The target was Rhythmically expressed gene 2 protein from Hymenoptera, with the sequence: MINRIRPRLVTFDVTGTLLMTKLEENYIKIGSQHGLLIEPRKLARSFKNNFAQLSKEHPIYGKHTGLGWKNWWRMIVHNVFKEQHASVSTDTLDKIADSLISCYSTSKCWYKYPGTVDLLDSLQKKNIVLGVISNFDQRLESILEDIRIRQYFTFVLTSYDFGKEKPSLSIFEEALRLMQYHSEKEILPQEAMHIGDKLDNDYFGAKSAGWNALLIKHDNKLDASKVPREDVFKNLKELQRHFD

The starting binder was a nanobody, numbered sequentially along its chain: EVQLVESGGGVVQPGGSLRLSCAASGFTLSSYIIHWVRQAPGKGPEWVSSILGKGGKTLYADSVKGRFTISRDNSKNTLYLQMNSLRPEDTALYYCARTSYFPANPSQIILVIKYSSQGTLVTVSS

This is the structural model for those sequences.
């Protein structure tokens, strides 16, 4: 039995790990409520391209460029709708953006993966401190409250609040600083574990900070060539058994 | 709806004591990082004290250590600040605030406040 140090801290990413969203359905639904029909394949490509472009031009949801997270998302929404509706008014685009920003601030646009609550409850009962480390804007705490999982986490650390993002060492170091307030004993990186769905941001980011890491891939498609198979899980139920 | 409602302010002479209360509704107080913040007339906000969610660890600004005590009663979902040995420079509007994050530099708490109370005035005058 080569089980290593039992973690004193487990942190989670949120999107793609504990919660999911239905991007195309939500954009199409809200767009149609304002008279705009959106083709879902074009929407998916446009969103991906605009997300990548804005992340490059305005990192961390525009925190450091002064754009700010709300305008950051407004620009995404404006661009993806204008690419299919070149003549649409700014007033209509603003209404769509406001509706999407509001929806994505609540449980209306976010859904728990099966097993999320059972996993968090199980880890809490084992006296493991739980936290969130997420590349996310300021809405994350409100989302976690509305979907009723905020109470499991001792802290919610977002890239927007901190000013640095995964996979940077500094956000993992900050999480240890926050954990230290909850323990008289020094917390070491090898006593912490980060669980996420992104190979670079989550798994290798945490490993580079000296943490333990596990990778969750809900889609059953696994690239085992880069990550040991014992560190990869297909769903949260299998992940929960890992801690039994 | 998340609400924080404070009470207990008033006028007191130097060396006196007051206890402030902050009743929370819409959330479980012991799950969050809660602060007392004060703002003196004509000055910017100043962090006073915090109580961390799980475990209940307490933290204090150097200016109030030994004189102020933060506490909570989970059964009443209420936060307290016991203020002893009050000084004229403690005169301020005191409010409680909730954050999801406790920055390494406490002056940055203002930037991450999610909810706050309106404030209760404490006046320390001879």
């Amino acid at each position: 039995m080569i089980n290593r140090i039992r973690p004193r801290l487990v942190t989670f990413d949120v999107t793609g790990t504990l919660l999911m969203t239905k991007l195309e359905e939500n954009y199409i639904k809200i767009g149609s409520q304002h008279g705009l029909l959106i083709e879902p394949r074009k929407l998916a490509r446009s969103f991906k391209n605009n997300f990548a472009q804005l992340s490059k031009e305005h990192p961390i949801y525009g925190k450091h460029t002064g754009l700010g997270w709300k305008n950051w998302w407004r620009m995404i929404v404006h661009n993806v709708f204008k690419e299919q509706h070149a003549s649409v008014s700014t007033d209509t685009l603003d209404k769509i953006a406001d509706s999407l920003i509001s929806c994505y601030s609540t449980s209306k646009c976010w859904y728990k993966y099966p097993g999320t609550v059972d996993l968090l409850d199980s880890l809490q009962k084992k006296n493991i401190v739980l936290g969130v480390i997420s590349n996310f804007d300021q809405r994350l705490e409100s989302i976690l409250e509305d979907i009723r999982i905020r109470q499991y986490f001792t802290f919610v650390l977002t890239s927007y609040d901190f000013g640095k993002e995964k996979p940077s060492l500094s956000i993992f170091e900050e999480a240890l600083r926050l954990m230290q307030y909850h323990s008289e004993k020094e917390i070491l990186p090898q006593e912490a574990m980060h669980i996420g769905d992104k190979l670079d941001n989550d798994y290798f980011g945490a490993k580079s900070a000296g943490w333990n890491a596990l990778l969750i891939k809900h889609d059953n498609k696994l690239d085992a060539s880069k990550v040991p198979r014992e560190d990869v899980f297909k769903n949260l139920k299998e992940l929960q058994r890992h801690f039994d | 709806e998340v609400q924080l409602v404070e009470s207990g302010g008033g006028v007191v002479q130097p060396g006196g004591s007051l206890r402030l209360s902050c009743a929370a509704s819409g959330f479980t107080l012991s799950s969050y990082i809660i602060h007392w913040v004060r703002q003196a007339p004509g000055k910017g906000p100043e962090w006073v004290s915090s109580i961390l969610g799980k475990g209940g660890k307490t933290l204090y600004a150097d200016s109030v250590k030994g004189r102020f005590t933060i506490s909570r009663d989970n059964s009443k979902n209420t936060l307290y600040l016991q203020m002893n040995s009050l000084r004229p420079e403690d005169t301020a509007l005191y409010y409680c605030a909730r954050t999801s994050y406790f920055p390494a530099n406490p002056s940055q708490i203002i930037l991450v406040i999610k909810y706050s109370s309106q404030g209760t005035l404490v006046t320390v005058s001879s």

Every structure and every verdict on binding below was predicted from a model of the interface, and none was measured.

The first step swapped Ser31 to Asn in the binder's CDR1 loop, and predicted binding stayed about the same. Both side chains only grazed the target's Arg150, so exchanging one small polar group for another probably mattered little. The starting design remained the reference, the best design so far and the base for the next swap.

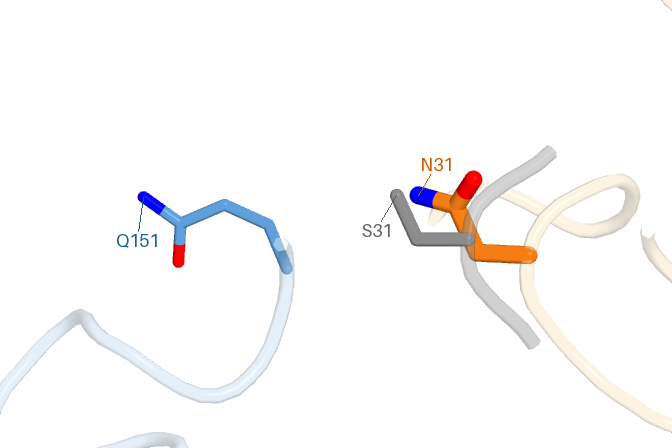
Ser31 to Asn is shown near target Gln151, with the old side chain gray, the new one orange and the target blue. Here and below, any dashes link polar atoms that lie close in one sampled model; the discussion ignores those that don't recur across predictions.

Swapping Tyr115 to Gly, at the end of the binder's CDR3, had a strongly negative predicted effect. The tyrosine had only brushed target Ser142 and Glu145, yet without it no reliable complex emerged. Such light contacts did not explain the loss; the ring may have supported the loop's shape.

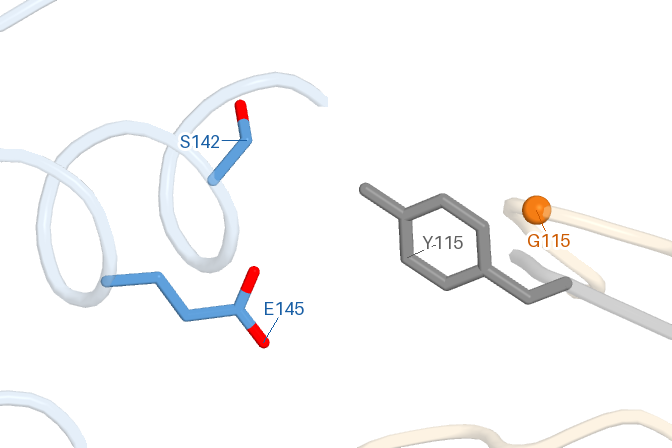
Tyr115 to Gly is shown with target Ser142 and Glu145.

With Lys54 to Tyr in CDR2, the nanobody was predicted to bind far worse. Lys54 had hydrogen bonded through its backbone to target His182, whereas the variant could not be placed with confidence. Tyrosine offers the same backbone, so its bulk or the lost charge was the likelier cause.

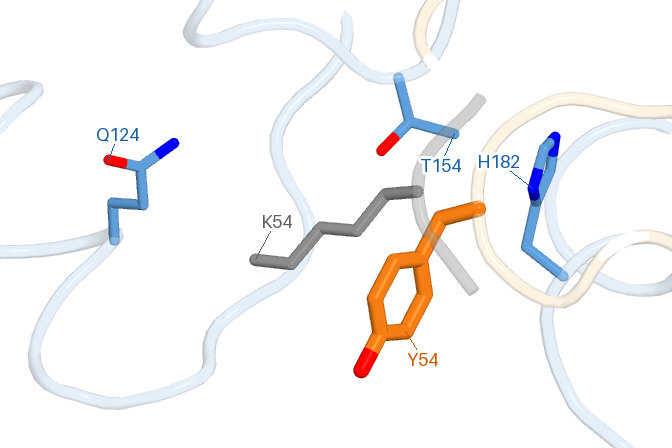
Lys54 to Tyr is shown with target Gln124, Thr154 and His182.

Arg98 to Tyr, at the base of CDR3, was expected to give a much weaker binder. The arginine had formed salt bridges with Glu141 and Glu145 on a target helix. A neutral ring could not balance those acids, which probably explained why the model found no convincing fit.

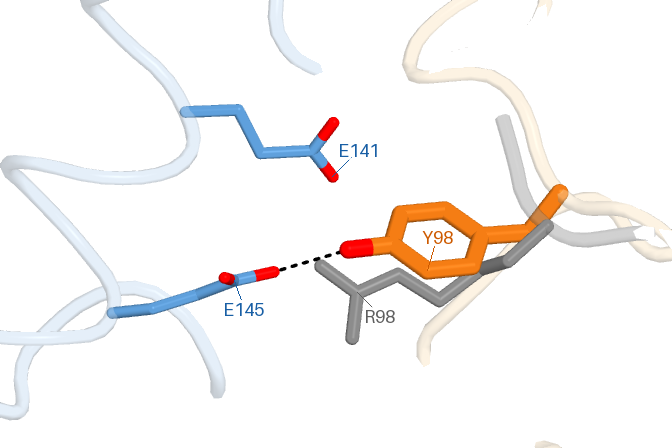
Arg98 to Tyr is shown with target Glu141 and Glu145.

The next step combined Arg98 to Pro with Tyr101 to Gln in CDR3, and the predicted effect was strongly negative. Binder Tyr101 had rested against target Leu157, Glu174 and Leu178 and hydrogen bonded to Glu174. The variant lacked both this ring and the arginine's charge, and its placement was uncertain, but the blame could not be divided between the swaps.

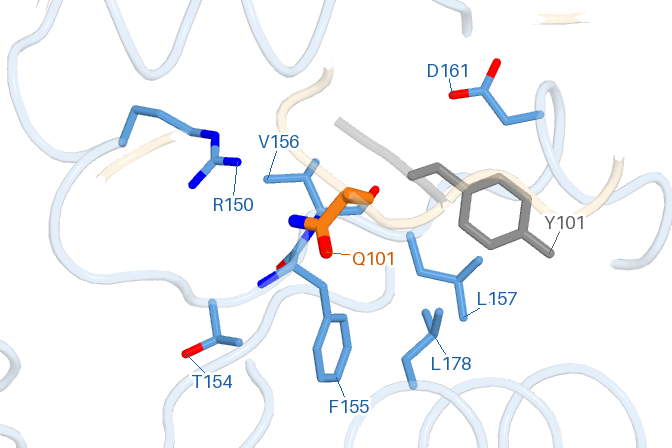
Tyr101 to Gln is laid onto the reference pose near target Leu157, Asp161 and Leu178.

A binder carrying Tyr115 to Leu was predicted to bind far worse. The tyrosine's faint contact with target Ser142 and Glu145 again gave way to an unreliable complex. Since leucine and glycine both fared badly, the position seemed to need something of tyrosine beyond a hydrophobic side chain.

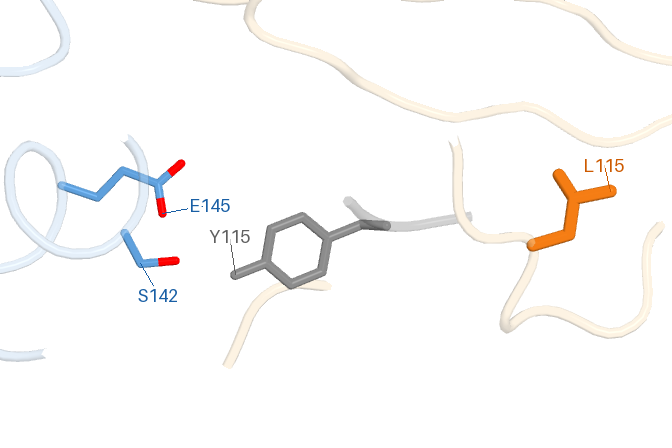
Tyr115 to Leu is laid onto the reference pose beside target Ser142 and Glu145.

Pairing Lys54 to Tyr with Tyr101 to Lys was expected to make a much weaker binder. No dependable arrangement replaced the old contacts at target His182 and around Leu157 and Leu178. A charge beside those leucines may have been unfavorable, but the swap at binder position 54 had already caused a large loss alone.

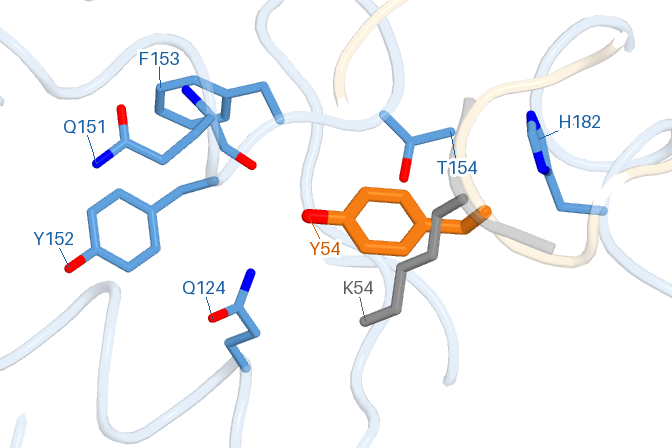
Lys54 to Tyr is laid onto the reference pose near target Phe153, Thr154 and His182.

For Tyr32 to Lys in CDR1, the predicted effect was strongly negative. The tyrosine had lain against target Glu141, Glu145 and Arg150 and hydrogen bonded to Glu145. Lysine might seem suited to the acids, but it yielded no credible complex, suggesting that the flat ring and its hydroxyl mattered more than added charge.

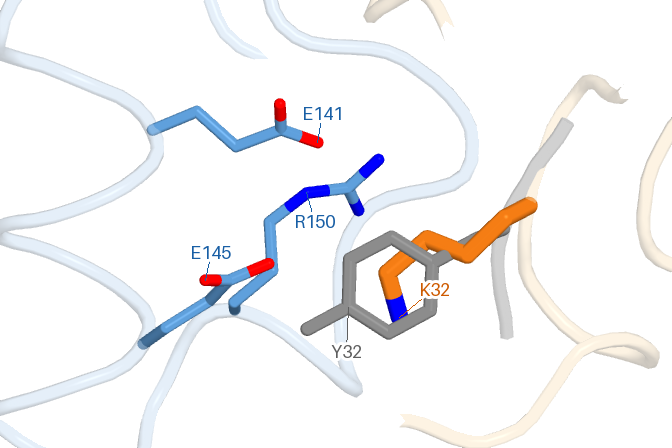
Tyr32 to Lys is shown with target Glu141, Glu145 and Arg150.

Tyr101 to Trp and Pro103 to Gln were made together in CDR3, and the variant was predicted to bind far worse. The tyrosine had bonded to target Glu174 and the proline had skimmed Arg177; the new contacts could not be assigned reliably. The larger ring, the missing hydroxyl or a loop loosened without proline could each have contributed.

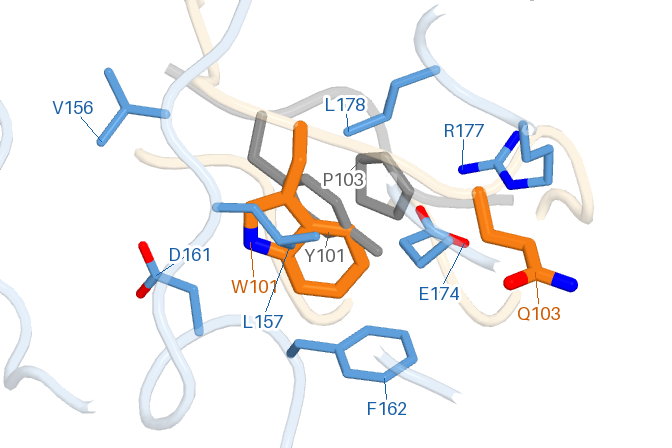
Tyr101 to Trp and Pro103 to Gln are shown with target Leu157, Glu174, Arg177 and Leu178.

With Gly55 to Arg in CDR2, the nanobody was predicted to bind better. Glycine had made no lasting contact, whereas arginine lightly reached target His182, Ser183 and Glu184. Its length and positive charge near Glu184 perhaps outweighed the loss of the backbone hydrogen bond between binder Lys54 and target His182. This variant became the reference.

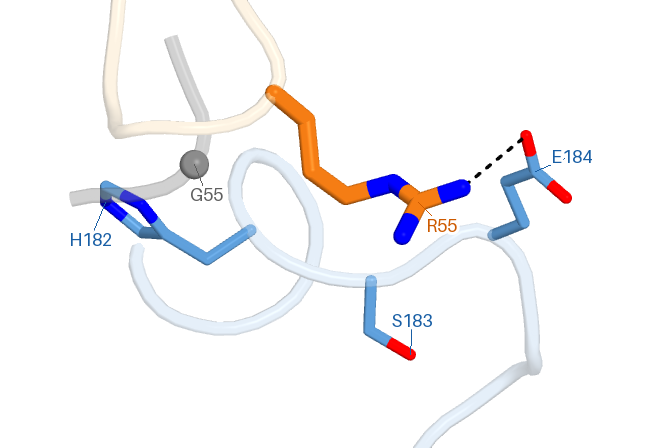
Gly55 to Arg is shown with target His182, Ser183 and Glu184.

The following step joined Leu59 to Met, just past CDR2, with Phe102 to Leu in CDR3, and the predicted effect was negative. Both positions still leaned on target Tyr181, and the backbone at 102 kept its hydrogen bond to target Arg177. The unchanged contacts left the decline unexplained, although the fit around the tyrosine ring may have suffered.

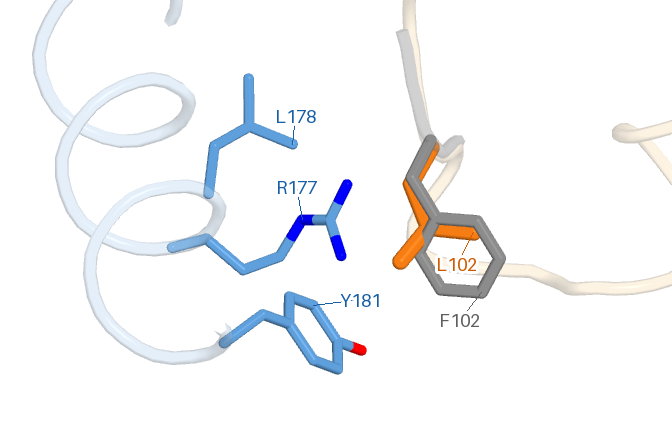
Phe102 to Leu is shown with target Arg177, Leu178 and Tyr181.

Leu52 to Tyr in CDR2 was expected to produce a much weaker binder. Leucine had nestled against target Tyr181, and the variant had no trustworthy placement. The space was plausibly too tight for an aromatic ring.

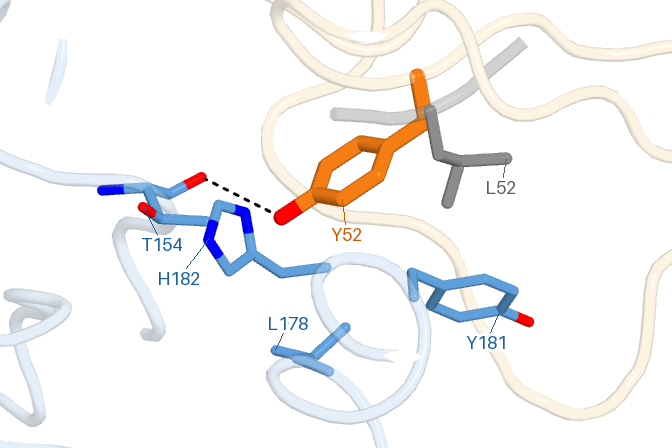
Leu52 to Tyr is shown with target Leu178, Tyr181 and His182.

After Ser31 to Asp and Arg55 to Asn, the nanobody was predicted to bind worse. Asp31 kept serine's light contact with target Arg150 and Phe153 and also brushed Gln151. Asn55 hydrogen bonded to the backbone of target Tyr181 and sat against His182, but no longer reached Glu184. Both swaps made the binder more negative, which may have cost more on this acidic surface than the new bond returned.

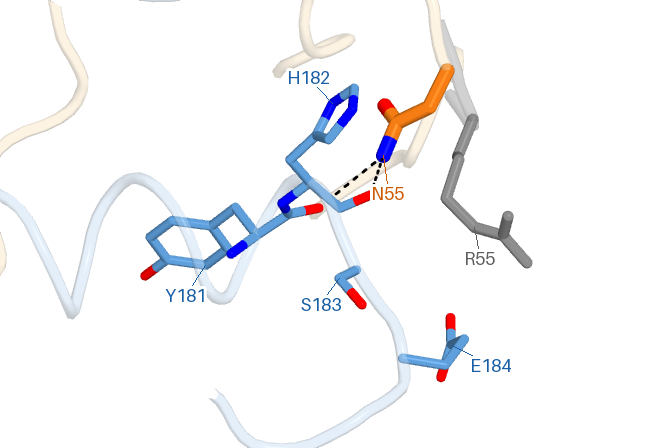
Arg55 to Asn is shown with target Tyr181, His182 and Glu184.

The predicted effect of swapping binder Leu59 to Arg was negative. Arginine kept the contact with target Tyr181 and added a hydrogen bond to it. That bond perhaps failed to repay the cost of confining a flexible, charged side chain where leucine had been.

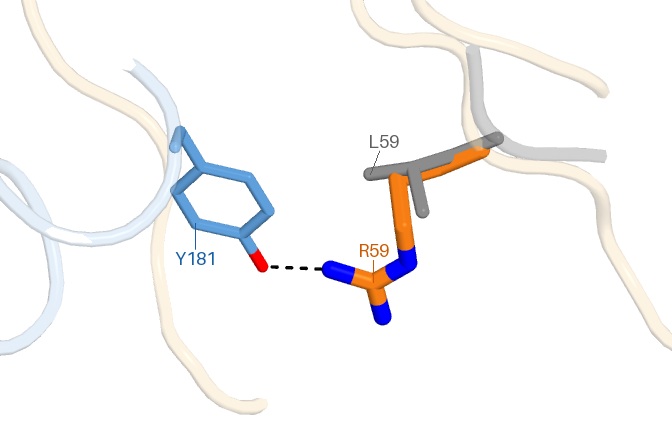
Leu59 to Arg is shown with target Tyr181.

The variant with Ser31 to Tyr was expected to be a much weaker binder. Serine's glancing contacts with target Arg150 and Phe153 were replaced by a ring pressed against Gln151. This did not itself explain the loss, but the earlier tolerance of asparagine suggested a limit on size.

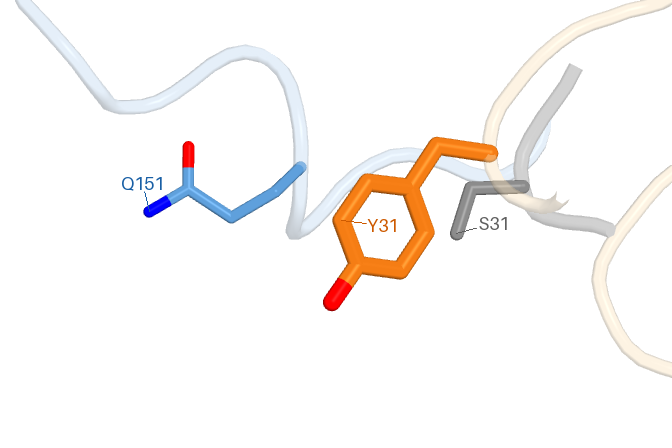
Ser31 to Tyr is shown with target Gln151.

Combining Ile34 to Met, just after CDR1, with Leu52 to Ile had a positive predicted effect. Binder position 34 made no persistent target contact in either form, and Ile52 met target Tyr181 as leucine had. Subtler packing, inside the nanobody or against that ring, may have helped, but neither swap was tested alone. Both were carried into the new reference.

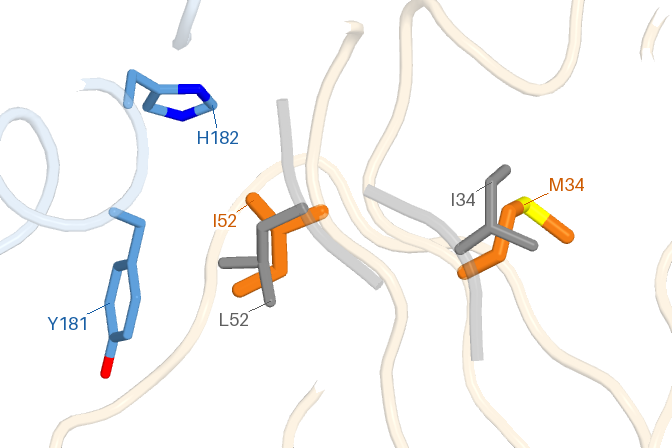
Leu52 to Ile and Ile34 to Met are shown with target Tyr181 and His182.

With Val112 to Leu in CDR3, the design was expected to be a stronger binder, and it became the reference. Valine had sat against target Asp161, which leucine only grazed. The contacts did not account for the gain, though leucine may have let the loop settle more favorably.

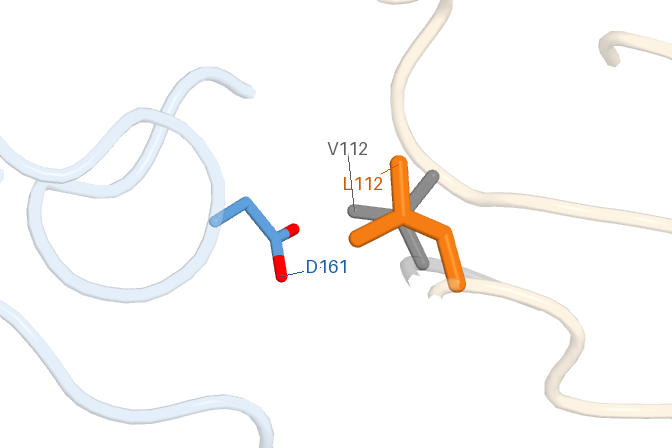
Val112 to Leu is shown with target Asp161.

The best design overall carried Ile34 to Met, Leu52 to Ile, Gly55 to Arg and Val112 to Leu. It was predicted to bind far better than the start, with a confidently modelled interface.

Its sequence was: EVQLVESGGGVVQPGGSLRLSCAASGFTLSSYIMHWVRQAPGKGPEWVSSIIGKRGKTLYADSVKGRFTISRDNSKNTLYLQMNSLRPEDTALYYCARTSYFPANPSQIILLIKYSSQGTLVTVSS

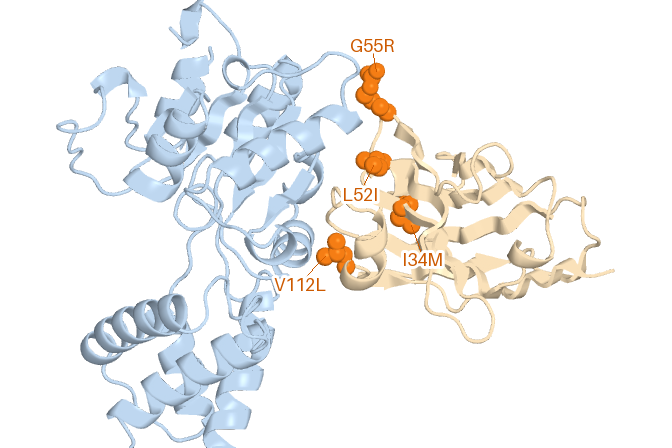
The final complex is shown with the target pale blue, the binder pale orange and the side chains that differ from the start as orange spheres.

Against this target, the predictions favored a binder that met acidic patches with well-placed charge and hydrophobic patches with closely fitting side chains. At the target helix bearing Glu141 and Glu145, that meant salt bridges from binder Arg98 and the ring and hydroxyl of Tyr32, with Ser100 hydrogen bonding to Glu141 and Lys114 to the backbone of nearby target Gln138. Binder Tyr101 lay among target Leu157, Phe162 and Leu178 while bonding to Glu174, although it was never swapped alone. Around target Tyr181, the favored binder residues were the aliphatic Ile52 and Leu59 and the aromatic Phe102. At the edge, binder Arg55 formed a salt bridge with target Glu184 in the final model.

The predictions also favored Leu112 and Tyr115 in the binder, despite their slight contact with the target. They disfavored tyrosine at binder positions 31, 52 and 54, a positive side chain at 32 or 59, and replacing Arg98. An added hydrogen bond was not in itself enough to improve predicted binding.